Editing a nanobody against a DUF2493 domain-containing protein

The target, a DUF2493 domain-containing protein from Bacillota, possibly represented by a single domain: MQVVIVGSRDSRELTVDDLIQMIPLNCTRLISGGAEGVDQLARQAAETLGIPLTEYLPDYETYGRRAPLVRNSQIIAEADLVLAFWDMSSHGTAHTITECIRRRIPVKVIDLKQLHS

The starting binder, a 113-residue nanobody: DVQLVESGGGLVQPGGSLRLSCAASESIAGIDALAWYRQGPGEQRELVAVIADDRNTMYADSVKGRFTISRDNAKNMVYLLMSNLRPEDTAVYYCNRLSGGPWGQGTQVTVSS

In silico complex, binder last:
Amino acid sequence: MQVVIVGSRDSRELTVDDLIQMIPLNCTRLISGGAEGVDQLARQAAETLGIPLTEYLPDYETYGRRAPLVRNSQIIAEADLVLAFWDMSSHGTAHTITECIRRRIPVKVIDLKQLHS
Amino acid sequence: DVQLVESGGGLVQPGGSLRLSCAASESIAGIDALAWYRQGPGEQRELVAVIADDRNTMYADSVKGRFTISRDNAKNMVYLLMSNLRPEDTAVYYCNRLSGGPWGQGTQVTVSS
Repeated sequence: MQVVIVGSRDSRELTVDDLIQMIPLNCTRLISGGAEGVDQLARQAAETLGIPLTEYLPDYETYGRRAPLVRNSQIIAEADLVLAFWDMSSHGTAHTITECIRRRIPVKVIDLKQLHS
Repeated sequence: DVQLVESGGGLVQPGGSLRLSCAASESIAGIDALAWYRQGPGEQRELVAVIADDRNTMYADSVKGRFTISRDNAKNMVYLLMSNLRPEDTAVYYCNRLSGGPWGQGTQVTVSS
């Protein structure tokens, strides 16, 4: 199963171990945006679990300021499951969650403000 | 900015039902996703349910199977039907765009024996 990791850039309370515990045991590939925060933790999780990571960087030349949103729309199409780590305020992550719901892509929203509560 | 006004809260016994309403000041037909949130005593606001269009929804695990979100674009209304209420559902409930916006005053739901 392919798992897409998306989320807010400010994820100070999320650890690599927290992320690993949420990844299904039958995960064969992680997919992320290659940014800081949650995407950096996805890289560390892939290294720890010994599974492939595919990173999709934003194409700012083509899409300008919309590049991160376009990138996120592209990567969720490859997902069997999306893990969305959301601080309850990030517009980009909210948009990605909405796209998952519309396209009936399985999504689990993790509330970063209530992690370890 | 769309103003959203919540109503329909109240005091209810465990196992009871309530229907919350959210009235919008403008058309909601163009809004991608609308959501209900709640904030319990001493807790942070949490996402409860999302509706992206009239049929595509998502629910928090804690309310799945008990709550139903719906929207009526013609009336500019969002609803939350709550069934089999539990004391842990006690909270102020808020309606907003998923992407954020001004918060209303919310509507209090109290589930107590």

The site on the target includes helical residues His91, Ala94, Ile97, Thr98, Ile101 and Arg102, strand residues Trp86, Val107 and Val109, and loop residues Met88 and Arg104. Numbering runs sequentially along each chain, not by an antibody scheme. Every structure and binding effect here is a prediction, and nothing has been measured. Each step edits the template, meaning the best design so far, and is compared with it.

Step 1 puts aspartate in place of Val50, a CDR2 residue that packs against the target's Ile101. The variant underperforms in silico by a wide margin, and the template stays. No reliable pose emerges. Probably a carboxylate pressed against isoleucine gives up its water and finds no polar partner in return.

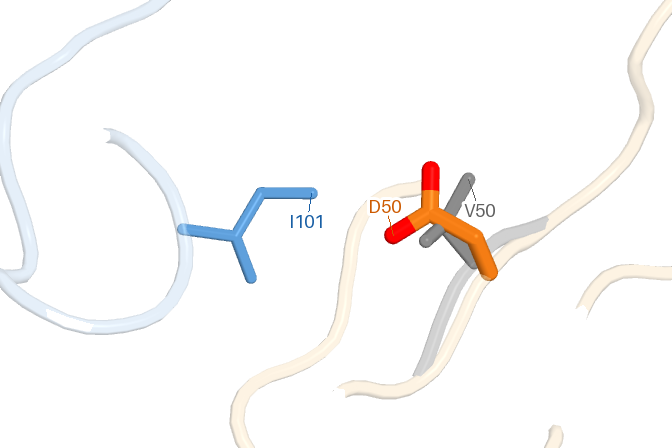
Aspartate in place of Val50, overlaid on the template's pose near target Ile101, with the old side chain gray, the new one orange and the target blue. These views use one predicted model apiece and draw its polar contacts as dashes; the text counts only contacts that most of the models share.

Step 2 tries aspartate in place of Ala52, also in CDR2, which only grazes the target's Ile101 and Arg102. In silico this badly underperforms, and it is dropped. The complex cannot be placed with confidence. Although an arginine is nearby, the spot may be too tight, or too close to the isoleucine, for a larger, charged group.

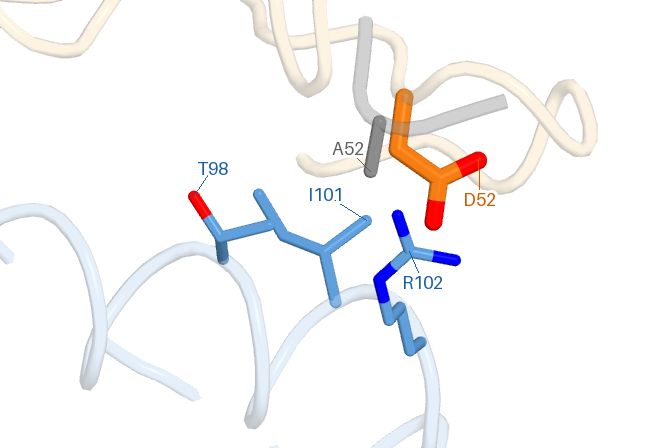
Aspartate in place of Ala52, with target Thr98, Ile101 and Arg102.

Step 3 moves to CDR3, with glutamine in place of Leu98. The leucine rests on the target's Trp86, Ala94 and Ile97. Glutamine heavily underperforms the template in silico and is not kept. The binding mode becomes uncertain, likely because a polar amide is a poor partner for three nonpolar side chains.

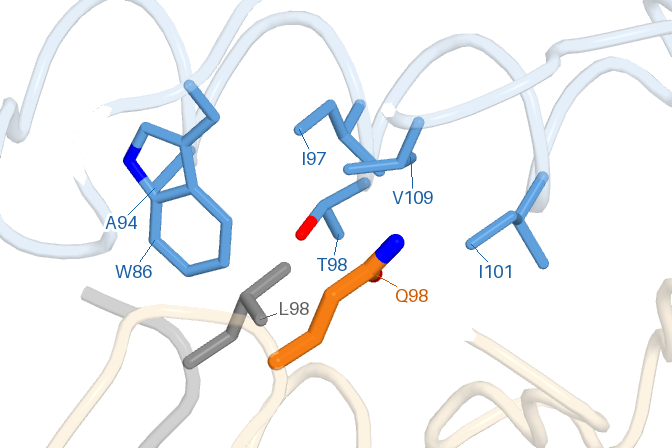
Glutamine in place of Leu98, with target residues including Trp86, Ala94 and Ile97.

Step 4 combines lysine in place of Leu98 with glycine in place of Ser99. The leucine covers that same nonpolar patch, and the serine's backbone hydrogen-bonds to the target's His91. Together they underperform severely in silico and are discarded. No dependable pose remains. Burying lysine's charge is a plausible cost, but this step cannot separate the two edits.

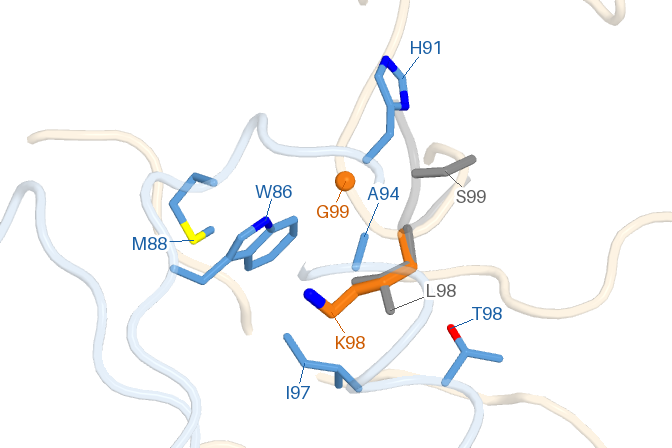
Lysine and glycine in place of Leu98 and Ser99, overlaid on the template's pose near target Trp86, His91, Ala94 and Ile97.

Step 5 places tyrosine at Asp32 in CDR1. The aspartate packs against the target's Arg102, forming a salt bridge and a backbone hydrogen bond with it. The result is a large underperformance in silico, so aspartate stays. The variant has no convincing pose. Tyrosine can stack on arginine, but here the lost charge pair, the added bulk or both seem to matter more.

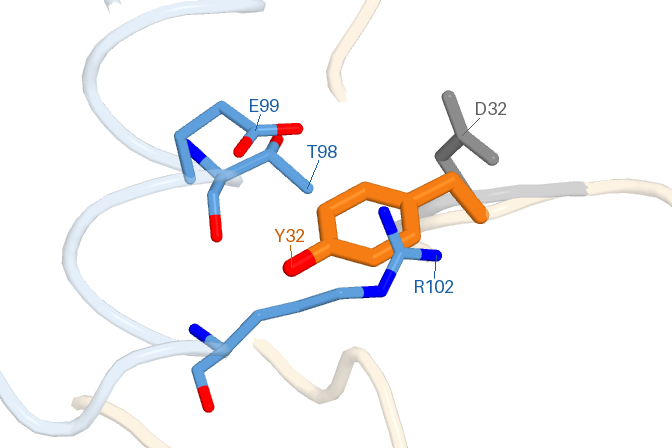
Tyrosine in place of Asp32, overlaid on the template's pose near target Thr98, Glu99 and Arg102.

Step 6 puts isoleucine in place of both Ala33 and Leu98. The alanine, in CDR1, lies against the target's Thr98, and the leucine against its Trp86, Ala94 and Ile97. This pair falls far short, underperforming in silico, and is set aside. Its pose is unresolved. Both positions stay hydrophobic, which points to shape: isoleucine branches close to the backbone and could crowd either one.

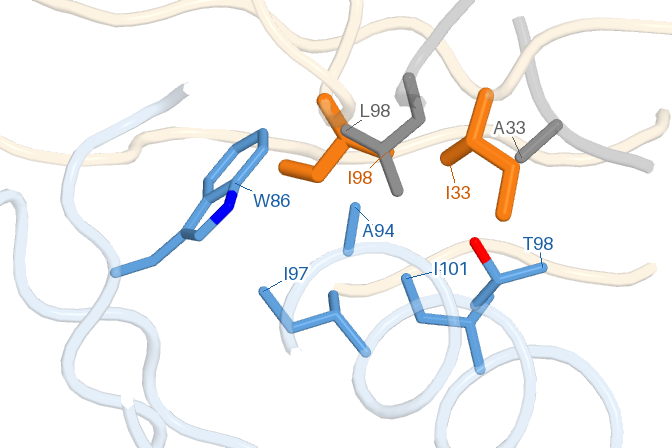
Isoleucine in place of Ala33 and Leu98, with target residues including Trp86, Ala94, Ile97 and Thr98.

Step 7 brings valine in place of Ala33, which touches the target's Thr98, and methionine in place of Ser99, whose backbone bonds to the target's His91. The variant underperforms in silico, and the template is unchanged. The prediction settles on no trustworthy pose. Both edits add bulk where small residues meet the target, and either might be responsible.

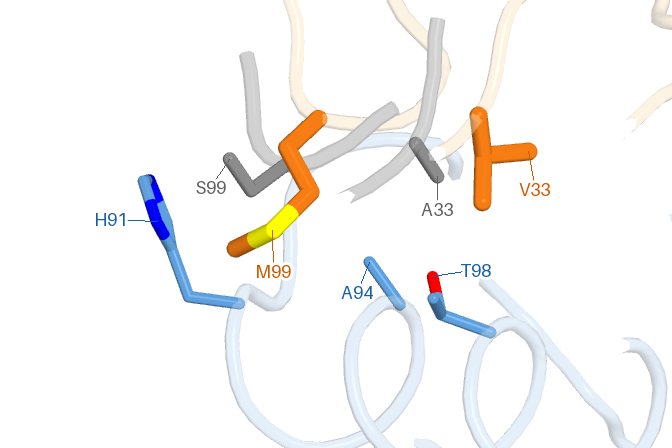
Valine and methionine in place of Ala33 and Ser99, with target His91, Ala94 and Thr98.

Step 8 tests threonine in place of Leu98, the binder's contact with target Trp86, Ala94 and Ile97. It underperforms sharply in silico, and leucine is retained. The interface cannot be modelled confidently. Threonine is shorter and partly polar, so, taken with the glutamine result, this patch appears to need leucine's nonpolar reach.

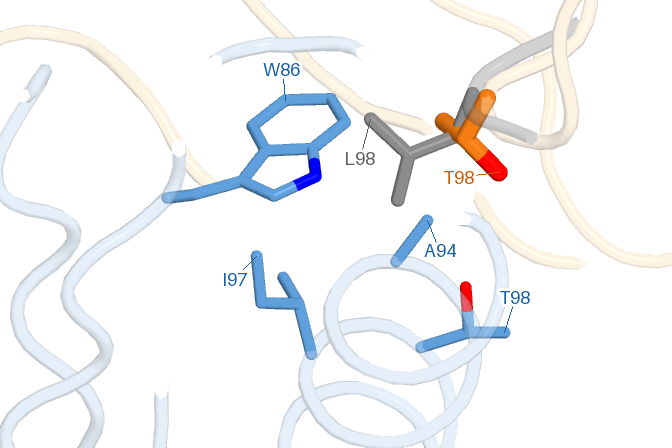
Threonine in place of Leu98, overlaid on the template's pose near target Trp86, Ala94, Ile97 and Thr98.

Step 9 puts aspartate in place of Asn56 in CDR2. The asparagine packs on the target's Ile101 and Arg102 and hydrogen-bonds to its Arg104. In silico the edit underperforms by a long way and is abandoned. There is no firm pose to inspect. An acid might seem suited to two arginines, but aspartate cannot donate hydrogen bonds as the amide can, and that may be what this position needs.

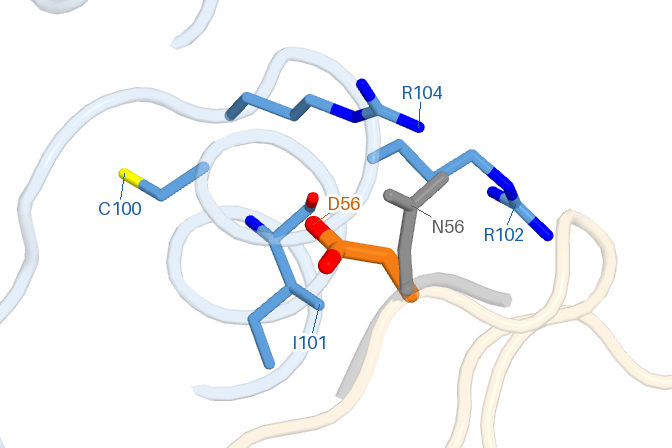
Aspartate in place of Asn56, overlaid on the template's pose near target Ile101, Arg102 and Arg104.

Step 10 introduces proline in place of Thr57, a CDR2 residue that just brushes the target's Ile101. The variant outperforms in silico and becomes the template. Proline makes no more contact than threonine, but its neighbors do. The binder's Asp54 now packs on target Arg102, while its Asn56 gains a hydrogen bond to the backbone of target Ile101 and packs on Arg104. The benefit looks indirect, as though replacing threonine lets the loop settle closer.

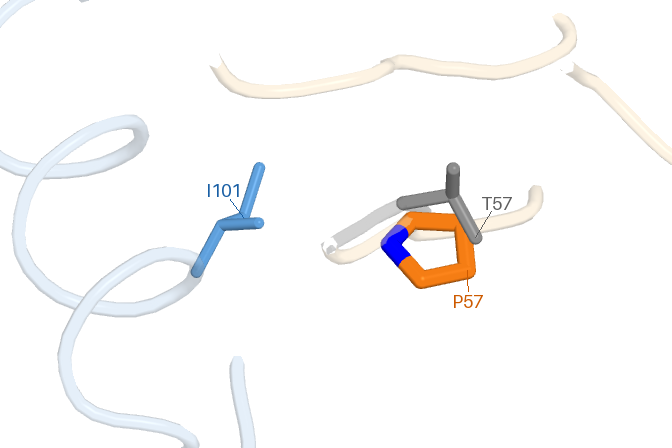
Proline in place of Thr57, with target Ile101.

Step 11 sets tryptophan in place of Met58, a CDR2 residue lying on the target's Ile101, Val107 and Val109. Tryptophan outperforms methionine in silico and is carried forward. It still packs on Ile101 and Val109, and now hydrogen-bonds to the backbone of Val107. The indole likely suits this spot by offering both a broad nonpolar face and an NH donor. The gain comes despite the loss of a salt bridge between binder Asp61 and target Lys108.

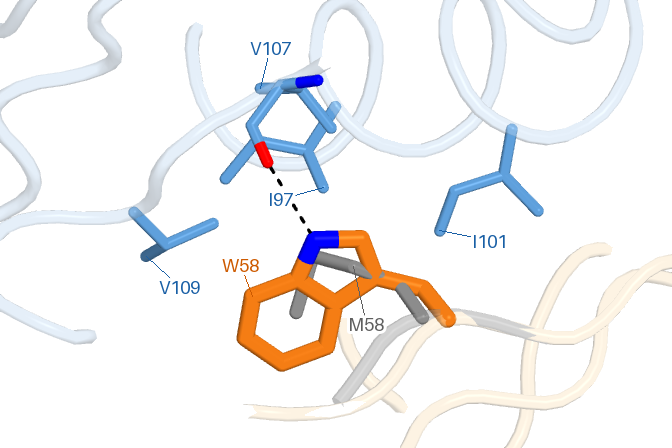
Tryptophan in place of Met58, with target Ile97, Ile101, Val107 and Val109.

Step 12 tries tyrosine in place of Asn56. In this template the asparagine hydrogen-bonds to the target's Arg104 and to the backbone of Ile101 and Arg102, and packs on Ile101 and Arg104. The edit underperforms in silico and goes no further. Tyrosine packs on Ile101 and Arg102 but makes none of those hydrogen bonds, and the binder's Asp53 takes over from Asp54 in packing on Arg102. A ring's surface apparently cannot make up for the amide's polar network.

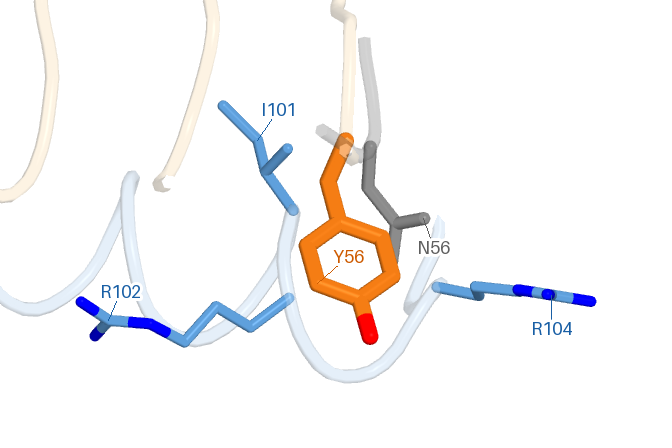
Tyrosine in place of Asn56, with target Ile101, Arg102 and Arg104.

Step 13 pairs arginine in place of Ala33, which packs on target Thr98, with glutamate in place of Pro57, which skims target Ile101. The pair greatly underperforms in silico, and neither edit is kept. No credible pose is found. Arginine may not fit against the target's helix, though every enlargement of position 33 has come with a second edit, so its share is uncertain.

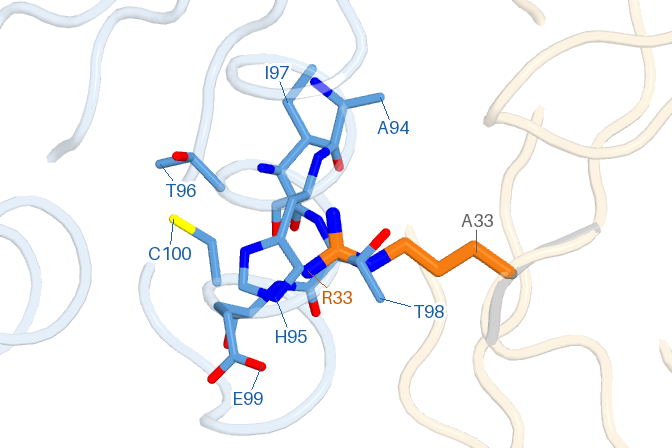
Arginine in place of Ala33, overlaid on the template's pose near target residues Ala94 through Cys100.

Step 14 puts glycine alone in place of Pro57, whose contact with target Ile101 is marginal. In silico the variant roughly matches the template, which keeps its proline. Glycine also hardly reaches Ile101, and the binder's framework residue Gln44 loses its packing and backbone hydrogen bond with target Gln114. Since flexible glycine does about as well as rigid proline, stiffness is unlikely to explain the earlier gain. Removing threonine may be what counted.

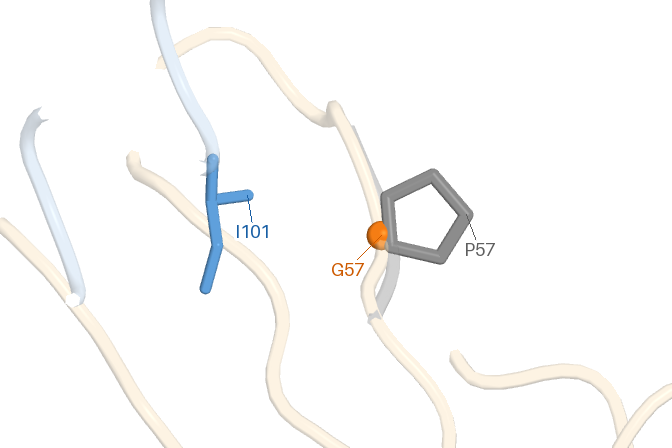
Glycine in place of Pro57, with target Ile101.

Step 15 makes two CDR2 edits, tryptophan in place of Asp53 and phenylalanine in place of Trp58. The aspartate forms a salt bridge with target Arg102, and Trp58 packs on target Ile101 and Val109 while bonding to the Val107 backbone. A steep underperformance follows in silico, and the template holds. The pose is no longer well defined. One edit removes a charge and the other a hydrogen-bond donor, and either loss could contribute.

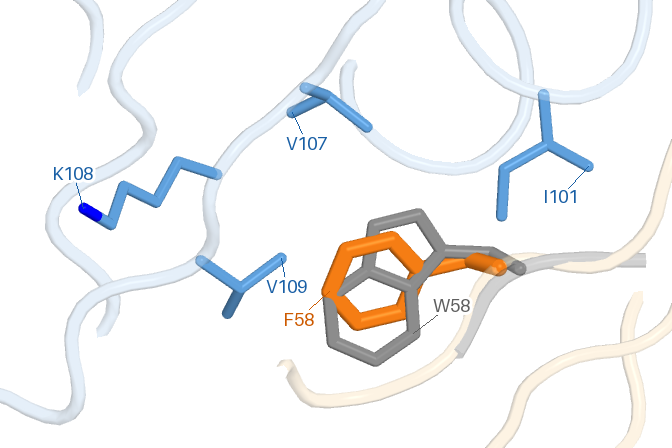
Phenylalanine in place of Trp58, overlaid on the template's pose near target Ile101, Val107, Lys108 and Val109.

Step 16 uses glutamate in place of Asn56 and leucine in place of Ser99. The asparagine bonds to target Ile101, Arg102 and Arg104, while the serine now makes only glancing contact with target His91 and Ala94. This combination underperforms drastically in silico and is left behind. Its placement on the target is unreliable. Glutamate, like aspartate, lacks a side-chain donor, but the bulkier leucine may share the blame.

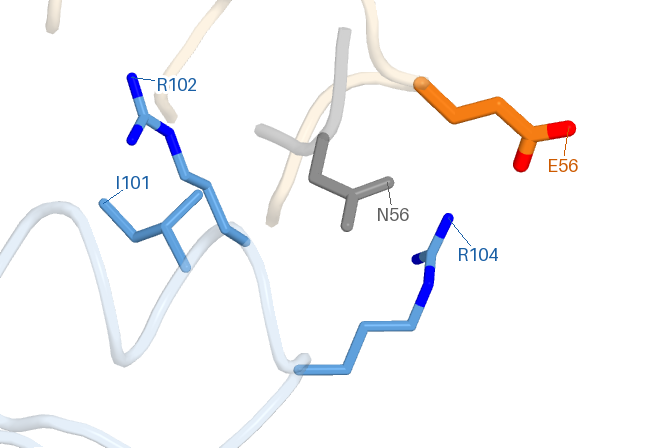
Glutamate in place of Asn56, with target Ile101, Arg102 and Arg104.

Step 17 puts glycine in place of both Arg55 and Ser99. The arginine, in CDR2, has no lasting target contact, and the serine lightly touches target His91 and Ala94. The double edit outperforms in silico, and both glycines enter the template. Gly55 makes no steady contact either, but Gly99 forms a backbone hydrogen bond to His91. Glycine may let CDR3 approach more closely, and removing Arg55 takes away a positive charge that sat near target Arg104 in the starting design. Neither edit can be credited alone.

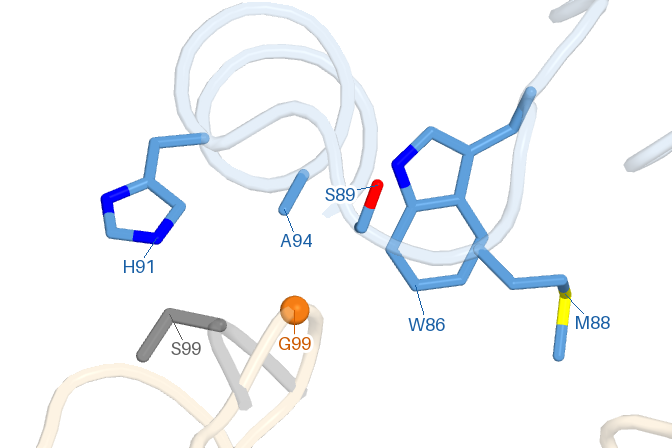
Glycine in place of Ser99, with target residues including Trp86, His91 and Ala94.

Step 18 tests glutamine in place of Asn56 with arginine in place of Gly99. The asparagine bonds to target Arg104 and the backbone of Ile101 and Arg102, and the glycine's backbone bonds to target His91. In silico the variant underperforms, so it is not adopted. Glutamine still packs on Ile101 and Arg104 and bonds to Arg104, but misses both backbone bonds, perhaps because it is one carbon too long. The new arginine packs on His91 without a hydrogen bond. Target Arg102 also loses its contacts with binder Asp32 and Asp54, salt bridge included. The cost cannot be divided between the edits.

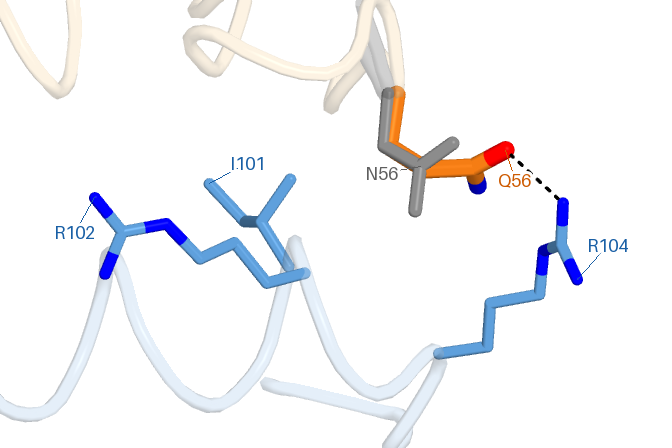
Glutamine in place of Asn56, with target Ile101, Arg102 and Arg104.

Step 19 puts proline in place of Asp54, a CDR2 residue that packs on target Arg102. It underperforms by a large margin in silico, and aspartate remains. Proline keeps that packing and adds a backbone hydrogen bond to target Arg104. However, binder Asp53 trades its salt bridge with Arg102 for a backbone hydrogen bond, Asn56 loses its bond to the target's Ile101 backbone, and framework Leu47 leaves target Val109. Proline probably reshapes the loop, giving up more useful contacts than it creates.

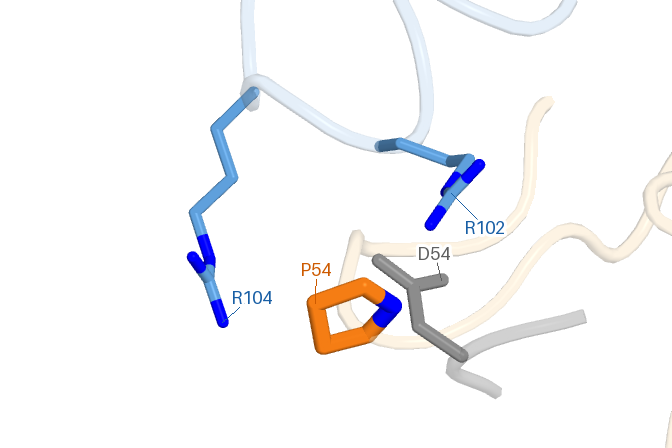
Proline in place of Asp54, with target Arg102 and Arg104.

The best design overall is the template from step 17, carrying Gly55, Pro57, Trp58 and Gly99. It far outperforms the starting nanobody in silico, and its interface is predicted with confidence.

Its sequence: DVQLVESGGGLVQPGGSLRLSCAASESIAGIDALAWYRQGPGEQRELVAVIADDGNPWYADSVKGRFTISRDNAKNMVYLLMSNLRPEDTAVYYCNRLGGGPWGQGTQVTVSS

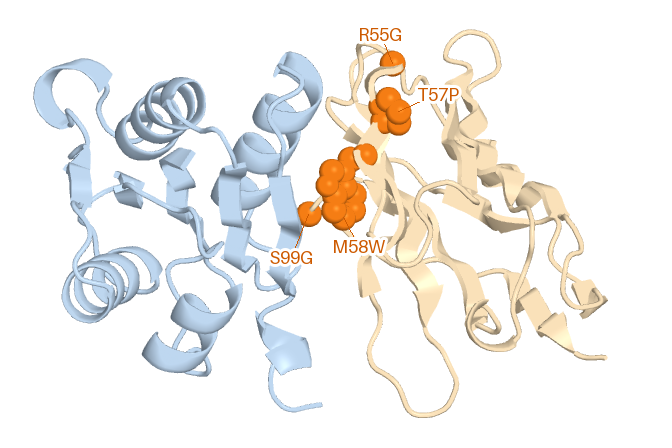
The whole final complex, with the target pale blue, the binder pale orange and the side chains that differ from the start as orange spheres.

The predictions favor a binder that covers this target's nonpolar surface with well-fitted side chains. Leu98 sits on target Trp86, Ala94 and Ile97, and Val50 and Ala52 sit on target Ile101. Trp58 spans target Ile101 and Val109 while bonding to the Val107 backbone. In the framework, Tyr37, Leu47 and Gln44 add contacts with target Met88, Val109 and the Lys113 and Gln114 pair respectively, though they were never edited.

Around the target's Arg102 and Arg104, the predictions favor precise polar chemistry: the binder's aspartates at 32 and 53 for salt bridges, Asp54 for packing, and the short amide of Asn56 for bonds to the target backbone. Proline or glycine serves at binder position 57. Small residues look preferable at 33 and 99, and glycine suits 55, although that evidence comes only from paired edits. The predictions argue against acids at 50, 52 and 56, polar residues at 98, tyrosine at 32 or 56, and proline at 54.